The target is N-(5'-phosphoribosyl)anthranilate isomerase from Nocardiaceae.

Target sequence: MPVRAKLCGIRSESDLRIAIDAGADAVGFIAGVTHVSEDALDTDRAAWLAGQTPPFVTRVLVTHLGSAEAILELAEHVDVDAVQIHGLVTGETVRQVRSASTHRIIRAVHVTGPEAVGIARAAAADCDAVLLDSRTTDRLGGTGRTHDWSVSAAIVDELRVLGRPVILAGGLNTANVGDAIRKVRPFAVDVNSGVEHPSGDKSADACADFVTSARLALP

Starting minibinder sequence: MNITAEELYEKFVAQSRREGTATEEDYAQARAVIDADGPTADELFNQIMVHFDPDDYPELVEALRA

A model of the two together, with the target as the first chain:
Amino acid sequence: MPVRAKLCGIRSESDLRIAIDAGADAVGFIAGVTHVSEDALDTDRAAWLAGQTPPFVTRVLVTHLGSAEAILELAEHVDVDAVQIHGLVTGETVRQVRSASTHRIIRAVHVTGPEAVGIARAAAADCDAVLLDSRTTDRLGGTGRTHDWSVSAAIVDELRVLGRPVILAGGLNTANVGDAIRKVRPFAVDVNSGVEHPSGDKSADACADFVTSARLALP
Amino acid sequence: MNITAEELYEKFVAQSRREGTATEEDYAQARAVIDADGPTADELFNQIMVHFDPDDYPELVEALRA
Repeated sequence: MPVRAKLCGIRSESDLRIAIDAGADAVGFIAGVTHVSEDALDTDRAAWLAGQTPPFVTRVLVTHLGSAEAILELAEHVDVDAVQIHGLVTGETVRQVRSASTHRIIRAVHVTGPEAVGIARAAAADCDAVLLDSRTTDRLGGTGRTHDWSVSAAIVDELRVLGRPVILAGGLNTANVGDAIRKVRPFAVDVNSGVEHPSGDKSADACADFVTSARLALP
Repeated sequence: MNITAEELYEKFVAQSRREGTATEEDYAQARAVIDADGPTADELFNQIMVHFDPDDYPELVEALRA
């Protein structure tokens, strides 16, 4: 069963074409950030790139905005298929966005330890899919490693009972995505910087290898 | 050590103000989560760190581990 691949942080037409040519199932546009981000787009640029994305590639708006009104306004302008709520928000805010929106809602959950299982379960009630971000786990674990995926695997097992897809993110790259998929068995994997040149532009070879590795990881 | 979400919040605000790493909106959003959702300190830390790098908050990380 092939695992889907989302290529996030698309910031140019060149990045978008690279992601499409790599066979990405989804692309991510980051807009509405509350902190400095090299990948963040202004609203008009995000809308332009979303409009250049062909059918059969899911367009995901990734936002750090903290209010339902702000998130909905941005999502209406950018015209995407799904909204990934990555900000510091209440459960009520997530529910408000989902009930008022025609978009599919992805809620990001940081995986820092076993307590993330309960957090993911609660988030799953309010959204269409849960994205697991292990950046914080890397920092708390010291060295930026993402190979301790036991908590993420437990979350996938838990949310499978609820029928909620899980997207595994955080520190993935072409070298580790196969192992991550075999251990976690997620619905999809997400990558941003792990397929970039040092400049921050997408690498065509890395993107293609990532998608291929994700597709072939399970027999 | 079992710090509360309130204690973690206080440490987050104090350090962020010293270093200029967060805004009043960040503080208000964290407060709203505490009031609405009643998280543990670990749960609050996980949610705050969607915006921040834990390496920039060693005092919080140490408090959770102690």

All structures and binding outcomes described here are computer predictions, not laboratory measurements.

What do Asp37Ser and Asn46Asp do to the starting binder, our first working design? Asp37, in helix 2, hydrogen-bonds to the backbone of the target's Gly91. Asn46, in helix 3, rests against the target's Thr112 and Ile119.

Prediction: The pair weakens modelled binding, and no reliable bound arrangement emerges. Serine may be too short to reach Gly91, while the new aspartate brings negative charge near the target's Glu115. Either could be responsible, and neither is kept.

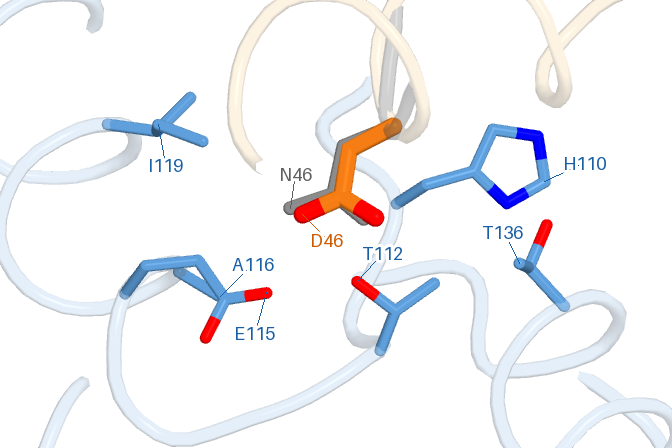
Asn46Asp is overlaid on the earlier pose near the target's Thr112, Glu115 and Ile119, with the old side chain gray, the new one orange and target residues blue. These views use one predicted model apiece and draw its polar contacts as dashes; some don't hold up in repeat predictions, and the text doesn't count them.

How does the binder respond to Ala30Val with Phe52Asn? Ala30, in helix 2, only grazes the target's Leu88. Phe52, in the loop after helix 3, lies against the target's His35.

Prediction: This is a poorer predicted binder, with an uncertain position on the target. Asparagine lacks the broad aromatic face that suits a histidine ring, and valine may crowd helix 2. The working design stays as it is.

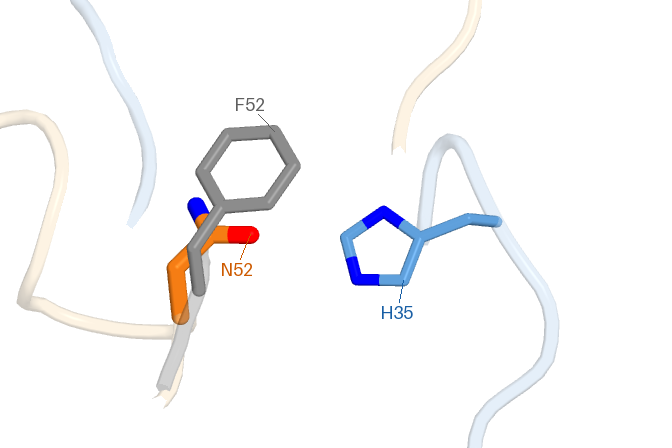
Phe52Asn is shown beside the target's His35.

What happens with Ala36Pro and Phe52Trp? Ala36, late in helix 2, touches the target's Thr90, and Phe52 meets the target's His35.

Prediction: The predicted effect is negative, leaving no dependable complex to inspect. Proline lacks a backbone NH and can distort a helix, while tryptophan is aromatic but may be too large here. Both are dropped.

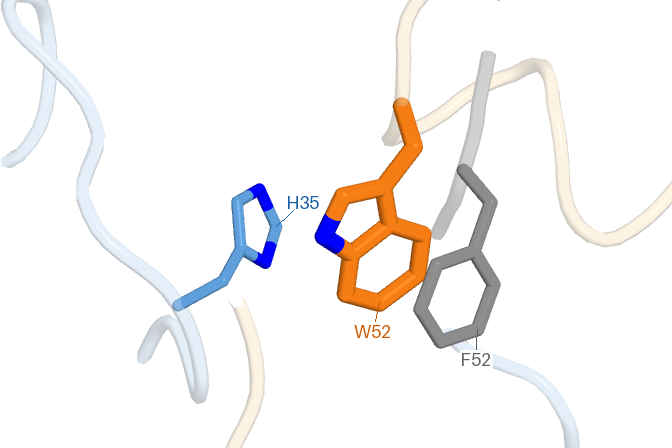
Phe52Trp appears with the target's His35.

What follows from Val33Thr with Asp55Glu? Val33, in helix 2, sits against the target's Leu88, Val89 and Thr90. Asp55, in the loop after helix 3, brushes the target's Arg139.

Prediction: The modelled interaction gets weaker and the binder's placement is unclear, so the pair is discarded. Threonine has valine's shape but replaces a methyl with a hydroxyl, which probably suits this largely nonpolar contact less well. The longer acid at position 55 may also contribute.

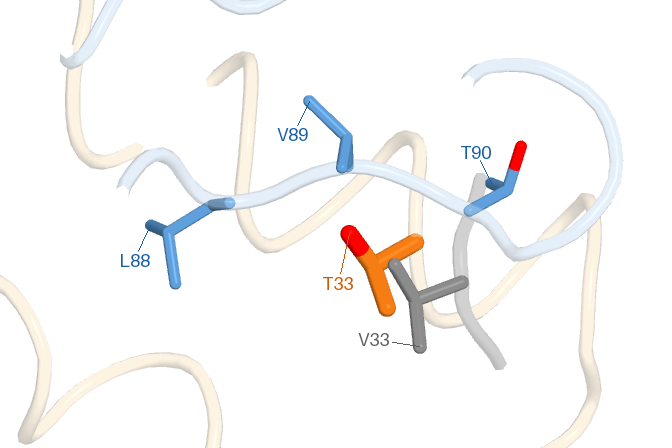
Val33Thr is shown against the target's Leu88, Val89 and Thr90.

What does Asp37Ile do alone? The aspartate it replaces hydrogen-bonds to the backbone of the target's Gly91.

Prediction: It is predicted to weaken binding, with no trustworthy pose, and Asp37 stays. Isoleucine's side chain cannot form a hydrogen bond. This single substitution suggests that the polar link to Gly91 matters, which would also fit the earlier serine result.

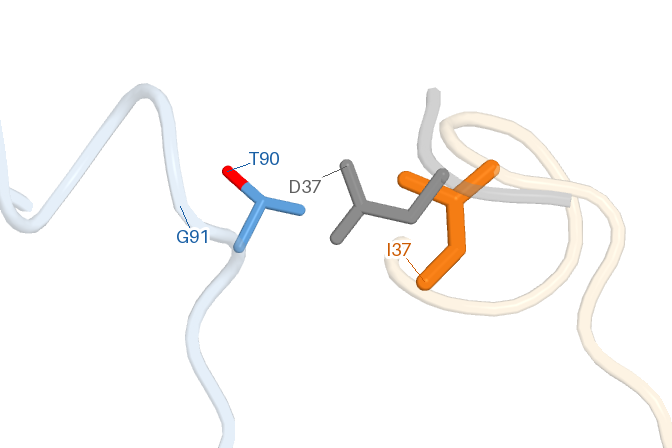
Asp37Ile is drawn near the target's Thr90 and Gly91.

How does Ala32Ser affect the design? Ala32, in helix 2, makes only a glancing contact with the target's Thr90.

Prediction: The predicted effect is negative, and no convincing complex forms. So light a contact hardly explains this, although serine's lower tendency to form helices might. The alanine is retained.

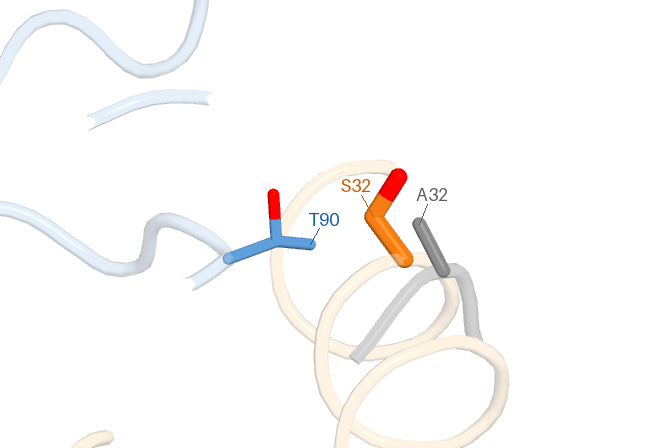
Ala32Ser is shown next to the target's Thr90.

What comes of combining Ala30Val and Phe52Trp? Ala30 skims the target's Leu88, while Phe52 leans on the target's His35.

Prediction: Modelled binding is weaker, without a settled pose, and the pair is set aside. Each substitution has now fared poorly with two different partners, but neither has been tried alone. Added bulk at either site is a plausible cause.

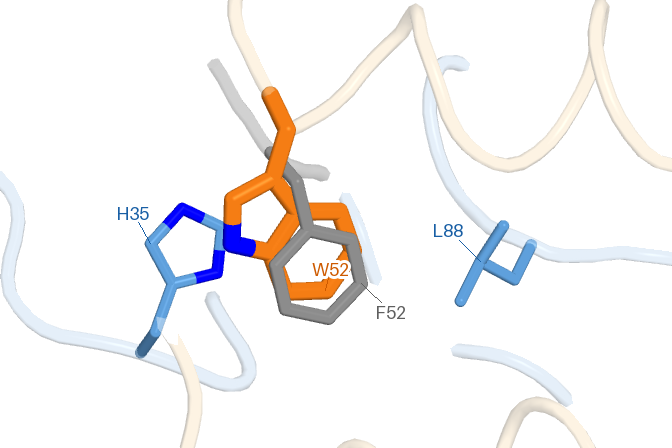
Phe52Trp is pictured with the target's His35 and Leu88.

How do Asp37Ala and Phe52Ile fare together? The original residues supply the hydrogen bond to the target's Gly91 and a ring contact with its His35.

Prediction: They give a poorer predicted binder that cannot be placed with confidence. Alanine cannot make the side-chain hydrogen bond, and isoleucine is nonpolar but not flat. Losing Asp37 might be enough, so this says less about position 52. The working design is unchanged.

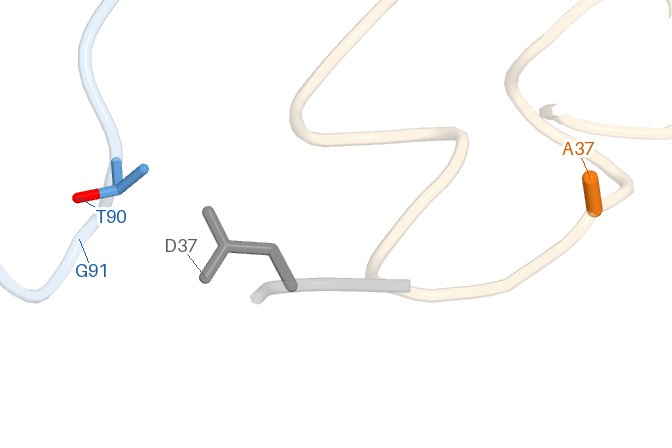
Asp37Ala is overlaid on the earlier pose near the target's Thr90 and Gly91.

What is the effect of Gln47Tyr? Gln47, in helix 3, lies against the target's Leu88.

Prediction: The modelled interaction weakens and no reliable arrangement is found. A rigid aromatic ring may not fit where the slim, flexible glutamine does, and it lacks the same hydrogen-bonding amide. Gln47 remains.

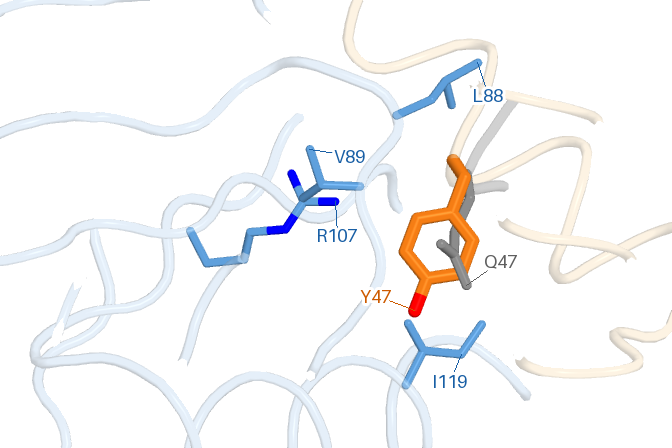
Gln47Tyr is shown among the target's Leu88, Val89, Arg107 and Ile119.

What do Ala32Leu and Val50Glu do? Ala32 is just within reach of the target's Thr90. Val50, in helix 3, nestles against the target's His86 and His110.

Prediction: The pair is predicted to weaken binding, leaves the pose undetermined and is not kept. Glutamate probably pays a price for shedding water in a spot that suits a small nonpolar group. Leucine favors helices, so any harm from it would more likely come from its size.

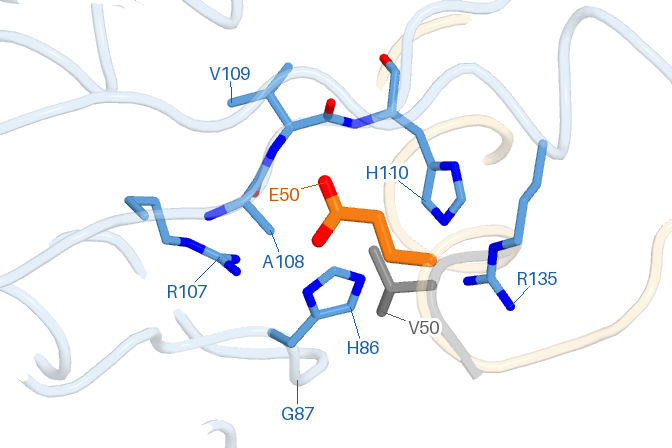
Val50Glu is overlaid on the earlier pose among target residues including His86, Ala108, Val109 and His110.

What happens with Gln47Thr and Val50Ile? In helix 3, Gln47 touches the target's Leu88, and Val50 touches its His86 and His110.

Prediction: The predicted effect is negative, with no clear bound position. Threonine has less reach than glutamine, and isoleucine's extra carbon may overfill a snug site. Their effects cannot be separated, and the starting sequence remains the working design.

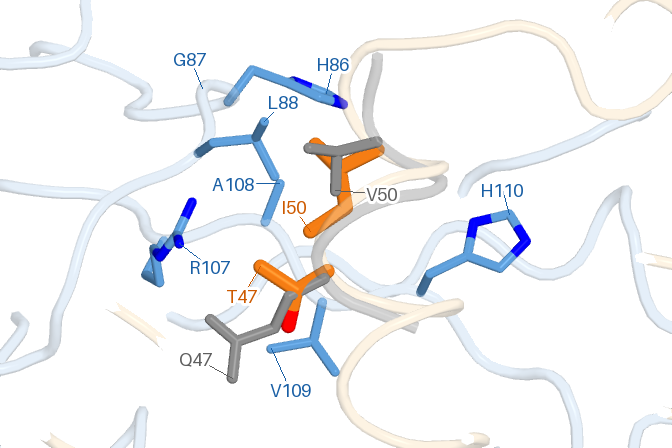
Val50Ile and Gln47Thr are shown with target residues including His86, Leu88 and His110.

How does Ser16Thr affect the binder? Ser16 sits in helix 1 and has no consistent contact with the target.

Prediction: It is predicted to strengthen binding, and Thr16 enters the working design. Threonine has no consistent target contact either, so direct contacts do not explain the gain. An effect on the binder's own fold is possible.

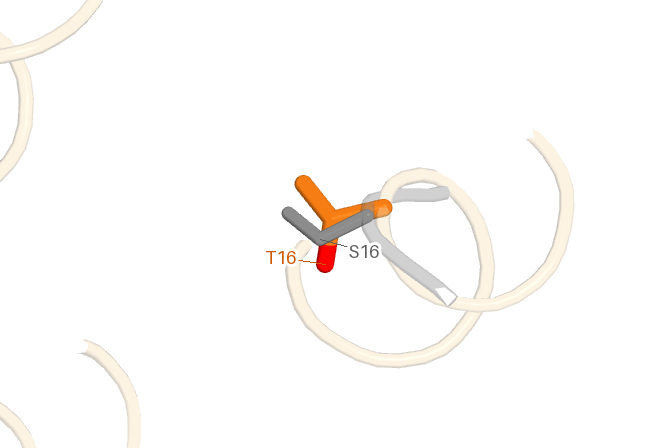
Ser16Thr is shown with no target residue close enough to draw.

What follows from Thr21Ile with Asn46Ser? Thr21, in the loop before helix 2, makes no lasting target contact. In the current working design, Asn46 hydrogen-bonds to the backbone of the target's His110 and to both backbone and side chain of its Thr112, and touches its His110 and Ile119.

Prediction: The modelled interaction gets much stronger, and both substitutions are carried forward. Ile21 lightly touches the target's His35 and Val36, while Ser46 keeps only the backbone bond to His110. The binder's Thr23 and Asp26 gain hydrogen bonds to the target's Thr34, and its Glu25 settles against that residue, although Asp26 loses its bond to the target's His35. A small neutral residue at 46 may let the binder seat better, or Ile21 may steady the loop by Thr34. Neither can be credited alone.

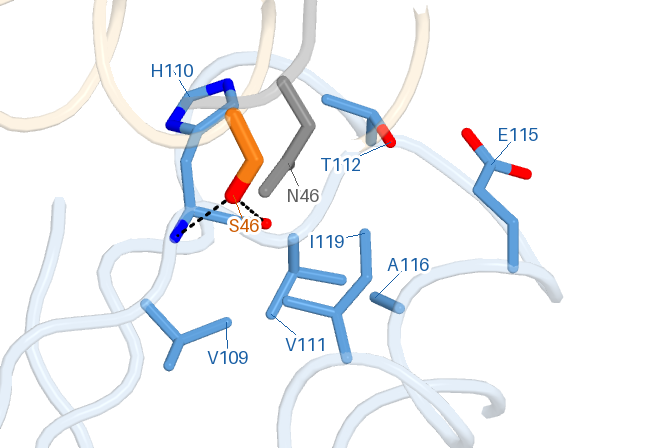
Asn46Ser is shown with target residues including His110, Thr112 and Ile119.

What does Gly38Ile do? Gly38, in the loop between helices 2 and 3, has no regular contact with the target.

Prediction: The result is a far poorer predicted binder with no dependable pose, so Gly38 stays. Lost contacts cannot account for it. Glycine permits backbone angles that isoleucine resists, and this turn may need them to position the two helices.

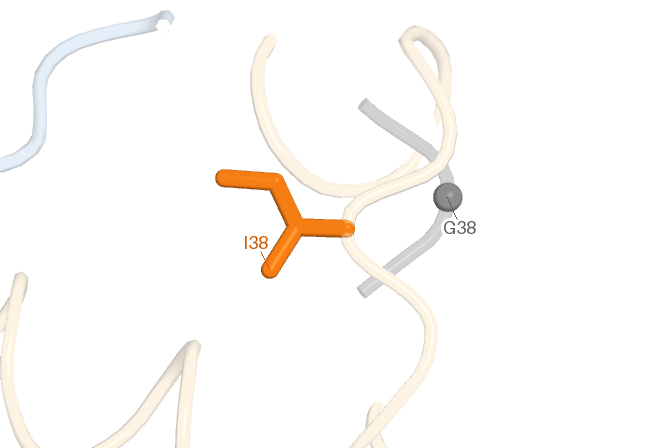
Gly38Ile is overlaid on the earlier pose, with no target residue near enough to draw.

How do His51Met and Asp55Val fare together? His51, at the end of helix 3, hydrogen-bonds to the target's Thr34, bonds through its backbone to the target's His35 and His64, and lies against those histidines, Gly87 and Leu88. Asp55 now rests on the target's Arg135 and forms salt bridges with it and Arg139.

Prediction: The predicted effect is positive, and both join the working design. Met51 keeps all four packing partners and the backbone bond to His35, while Val55 lies against the target's Arg135 and Thr137. Elsewhere, the binder's Thr23 meets His35, its Asp26 regains a bond to His35, and its Asp53 contacts Arg135, while its Tyr57 loses a bond to the backbone of the target's Val36. Flexible, nonpolar methionine may fill its site well enough to offset the lost polar contacts, though valine could share the credit.

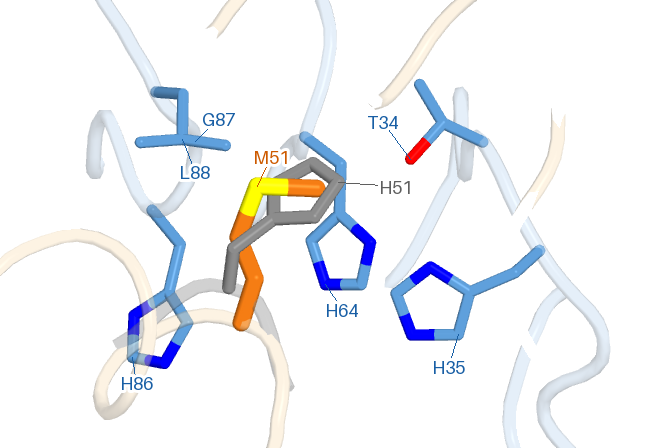
His51Met is shown among target residues including His35, His64, Gly87 and Leu88.

What is the effect of Asp56Met? Asp56, in the loop after helix 3, forms a salt bridge with the target's Arg135.

Prediction: Modelled binding weakens, and the substitution is dropped. Met56 finds no lasting contact, and the binder's Asp26 loses its bond to the target's His35. The likely cause is that a charge pair is removed with no packing to replace it.

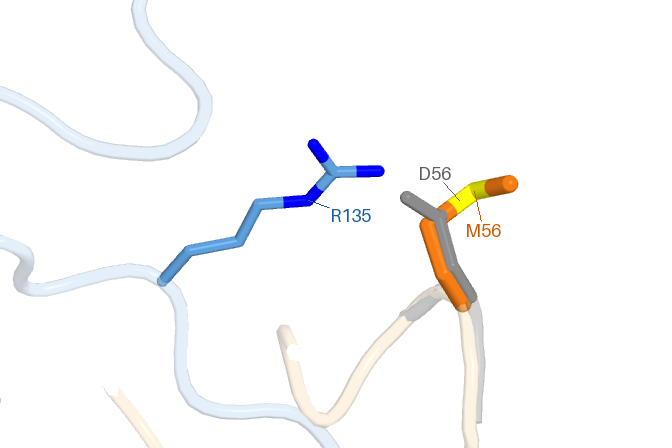
Asp56Met is drawn beside the target's Arg135.

What happens with Gln29Phe? Gln29, in helix 2, hydrogen-bonds to the backbone of the target's His64 and rests against its Gly66 and Leu88.

Prediction: It is predicted to weaken binding greatly, and no credible pose remains. Phenylalanine cannot replace the hydrogen bond, and its ring is probably too bulky so close to the target's backbone. Gln29 is retained.

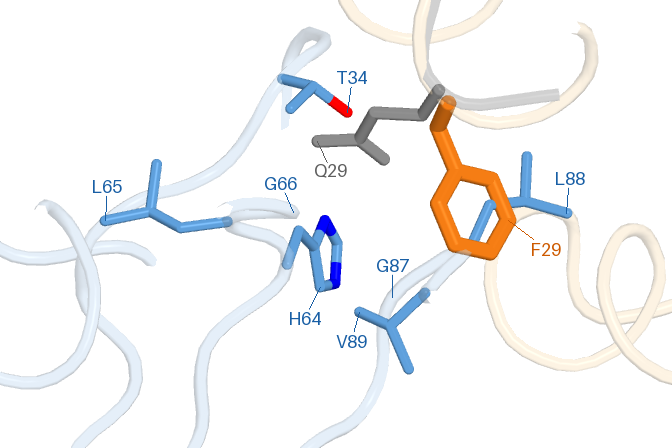
Gln29Phe is overlaid on the earlier pose near target residues including His64, Gly66 and Leu88.

What do Asp26Ser and Met51Glu do together? Asp26, in helix 2, touches the target's Thr34 and hydrogen-bonds to it and His35. Met51 fits against the target's His35, His64, Gly87 and Leu88, with a backbone bond to His35.

Prediction: The modelled interaction gets much weaker, and neither is kept. Ser26 bonds to Thr34 but not His35. Glu51 bonds to Thr34 and the Leu88 backbone, yet packs only against Gly87. The binder's Thr23 shifts its packing from His35 to Thr34, its Gln47 loses a bond to the backbone of the target's Val89, and its Asp53 is no longer near the like-charged Asp133 of the target. The new hydrogen bonds probably cannot repay the lost hold on His35 and the cost of burying a charge, though the two substitutions are not separated.

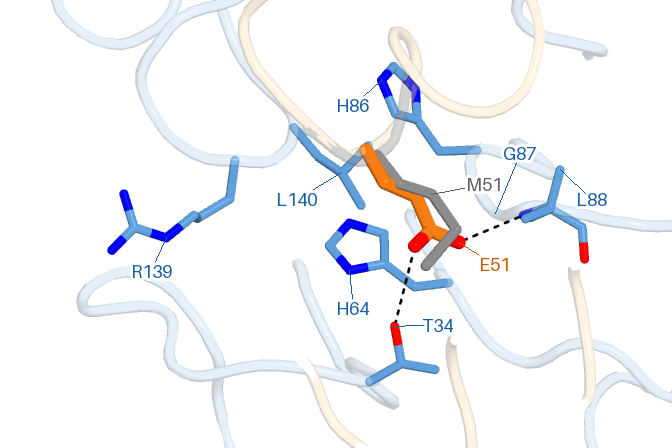
Met51Glu is shown among target residues including Thr34, His64, Gly87 and Leu88.

The best design overall carries Ser16Thr, Thr21Ile, Asn46Ser, His51Met and Asp55Val. It is a far better predicted binder than the start, and its interface is modelled with confidence.

Final sequence: MNITAEELYEKFVAQTRREGIATEEDYAQARAVIDADGPTADELFSQIMVMFDPVDYPELVEALRA

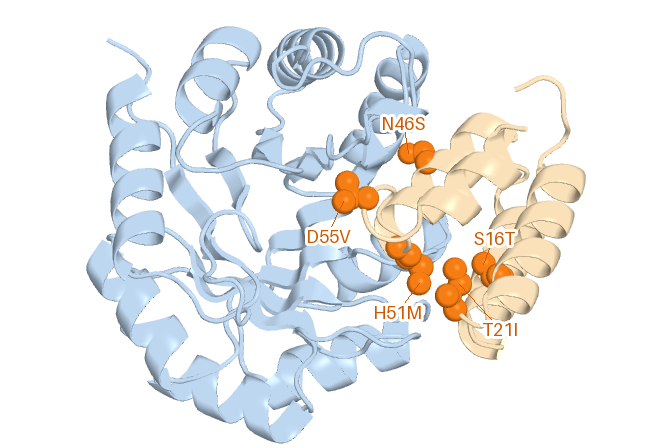
The whole final complex is shown with the target pale blue, the binder pale orange and the side chains that differ from the start as orange spheres.

For this target, the predictions favor compact or flexible nonpolar side chains at the center of the interface: the binder's Val33 on the target's Leu88 to Thr90, Val50 between the target's His86 and His110, and Met51 among its His35, His64, Gly87 and Leu88. They also favor Phe52 against the target's His35, although this rests on paired substitutions.

Around that center, they favor polar groups that reach the target's backbone: Gln29 to His64, Asp37 to Gly91, Ser46 to His110 and Gln47 to Val89. The binder's Thr23 and Asp26 hold the target's Thr34 and His35, and its Asp53 and Asp56 pair with the target's Arg135, while position 55 accepts valine. At the margins and beyond, Thr16, Ile21, Ala32 and Gly38 are worth keeping.

The predictions argue against aromatic rings at binder positions 29 and 47, nonpolar replacements for Asp37 or Asp56, and a bulky residue in the turn at 38. Less firmly, because each came with a second substitution, they discourage negative charge at 46, 50 and 51.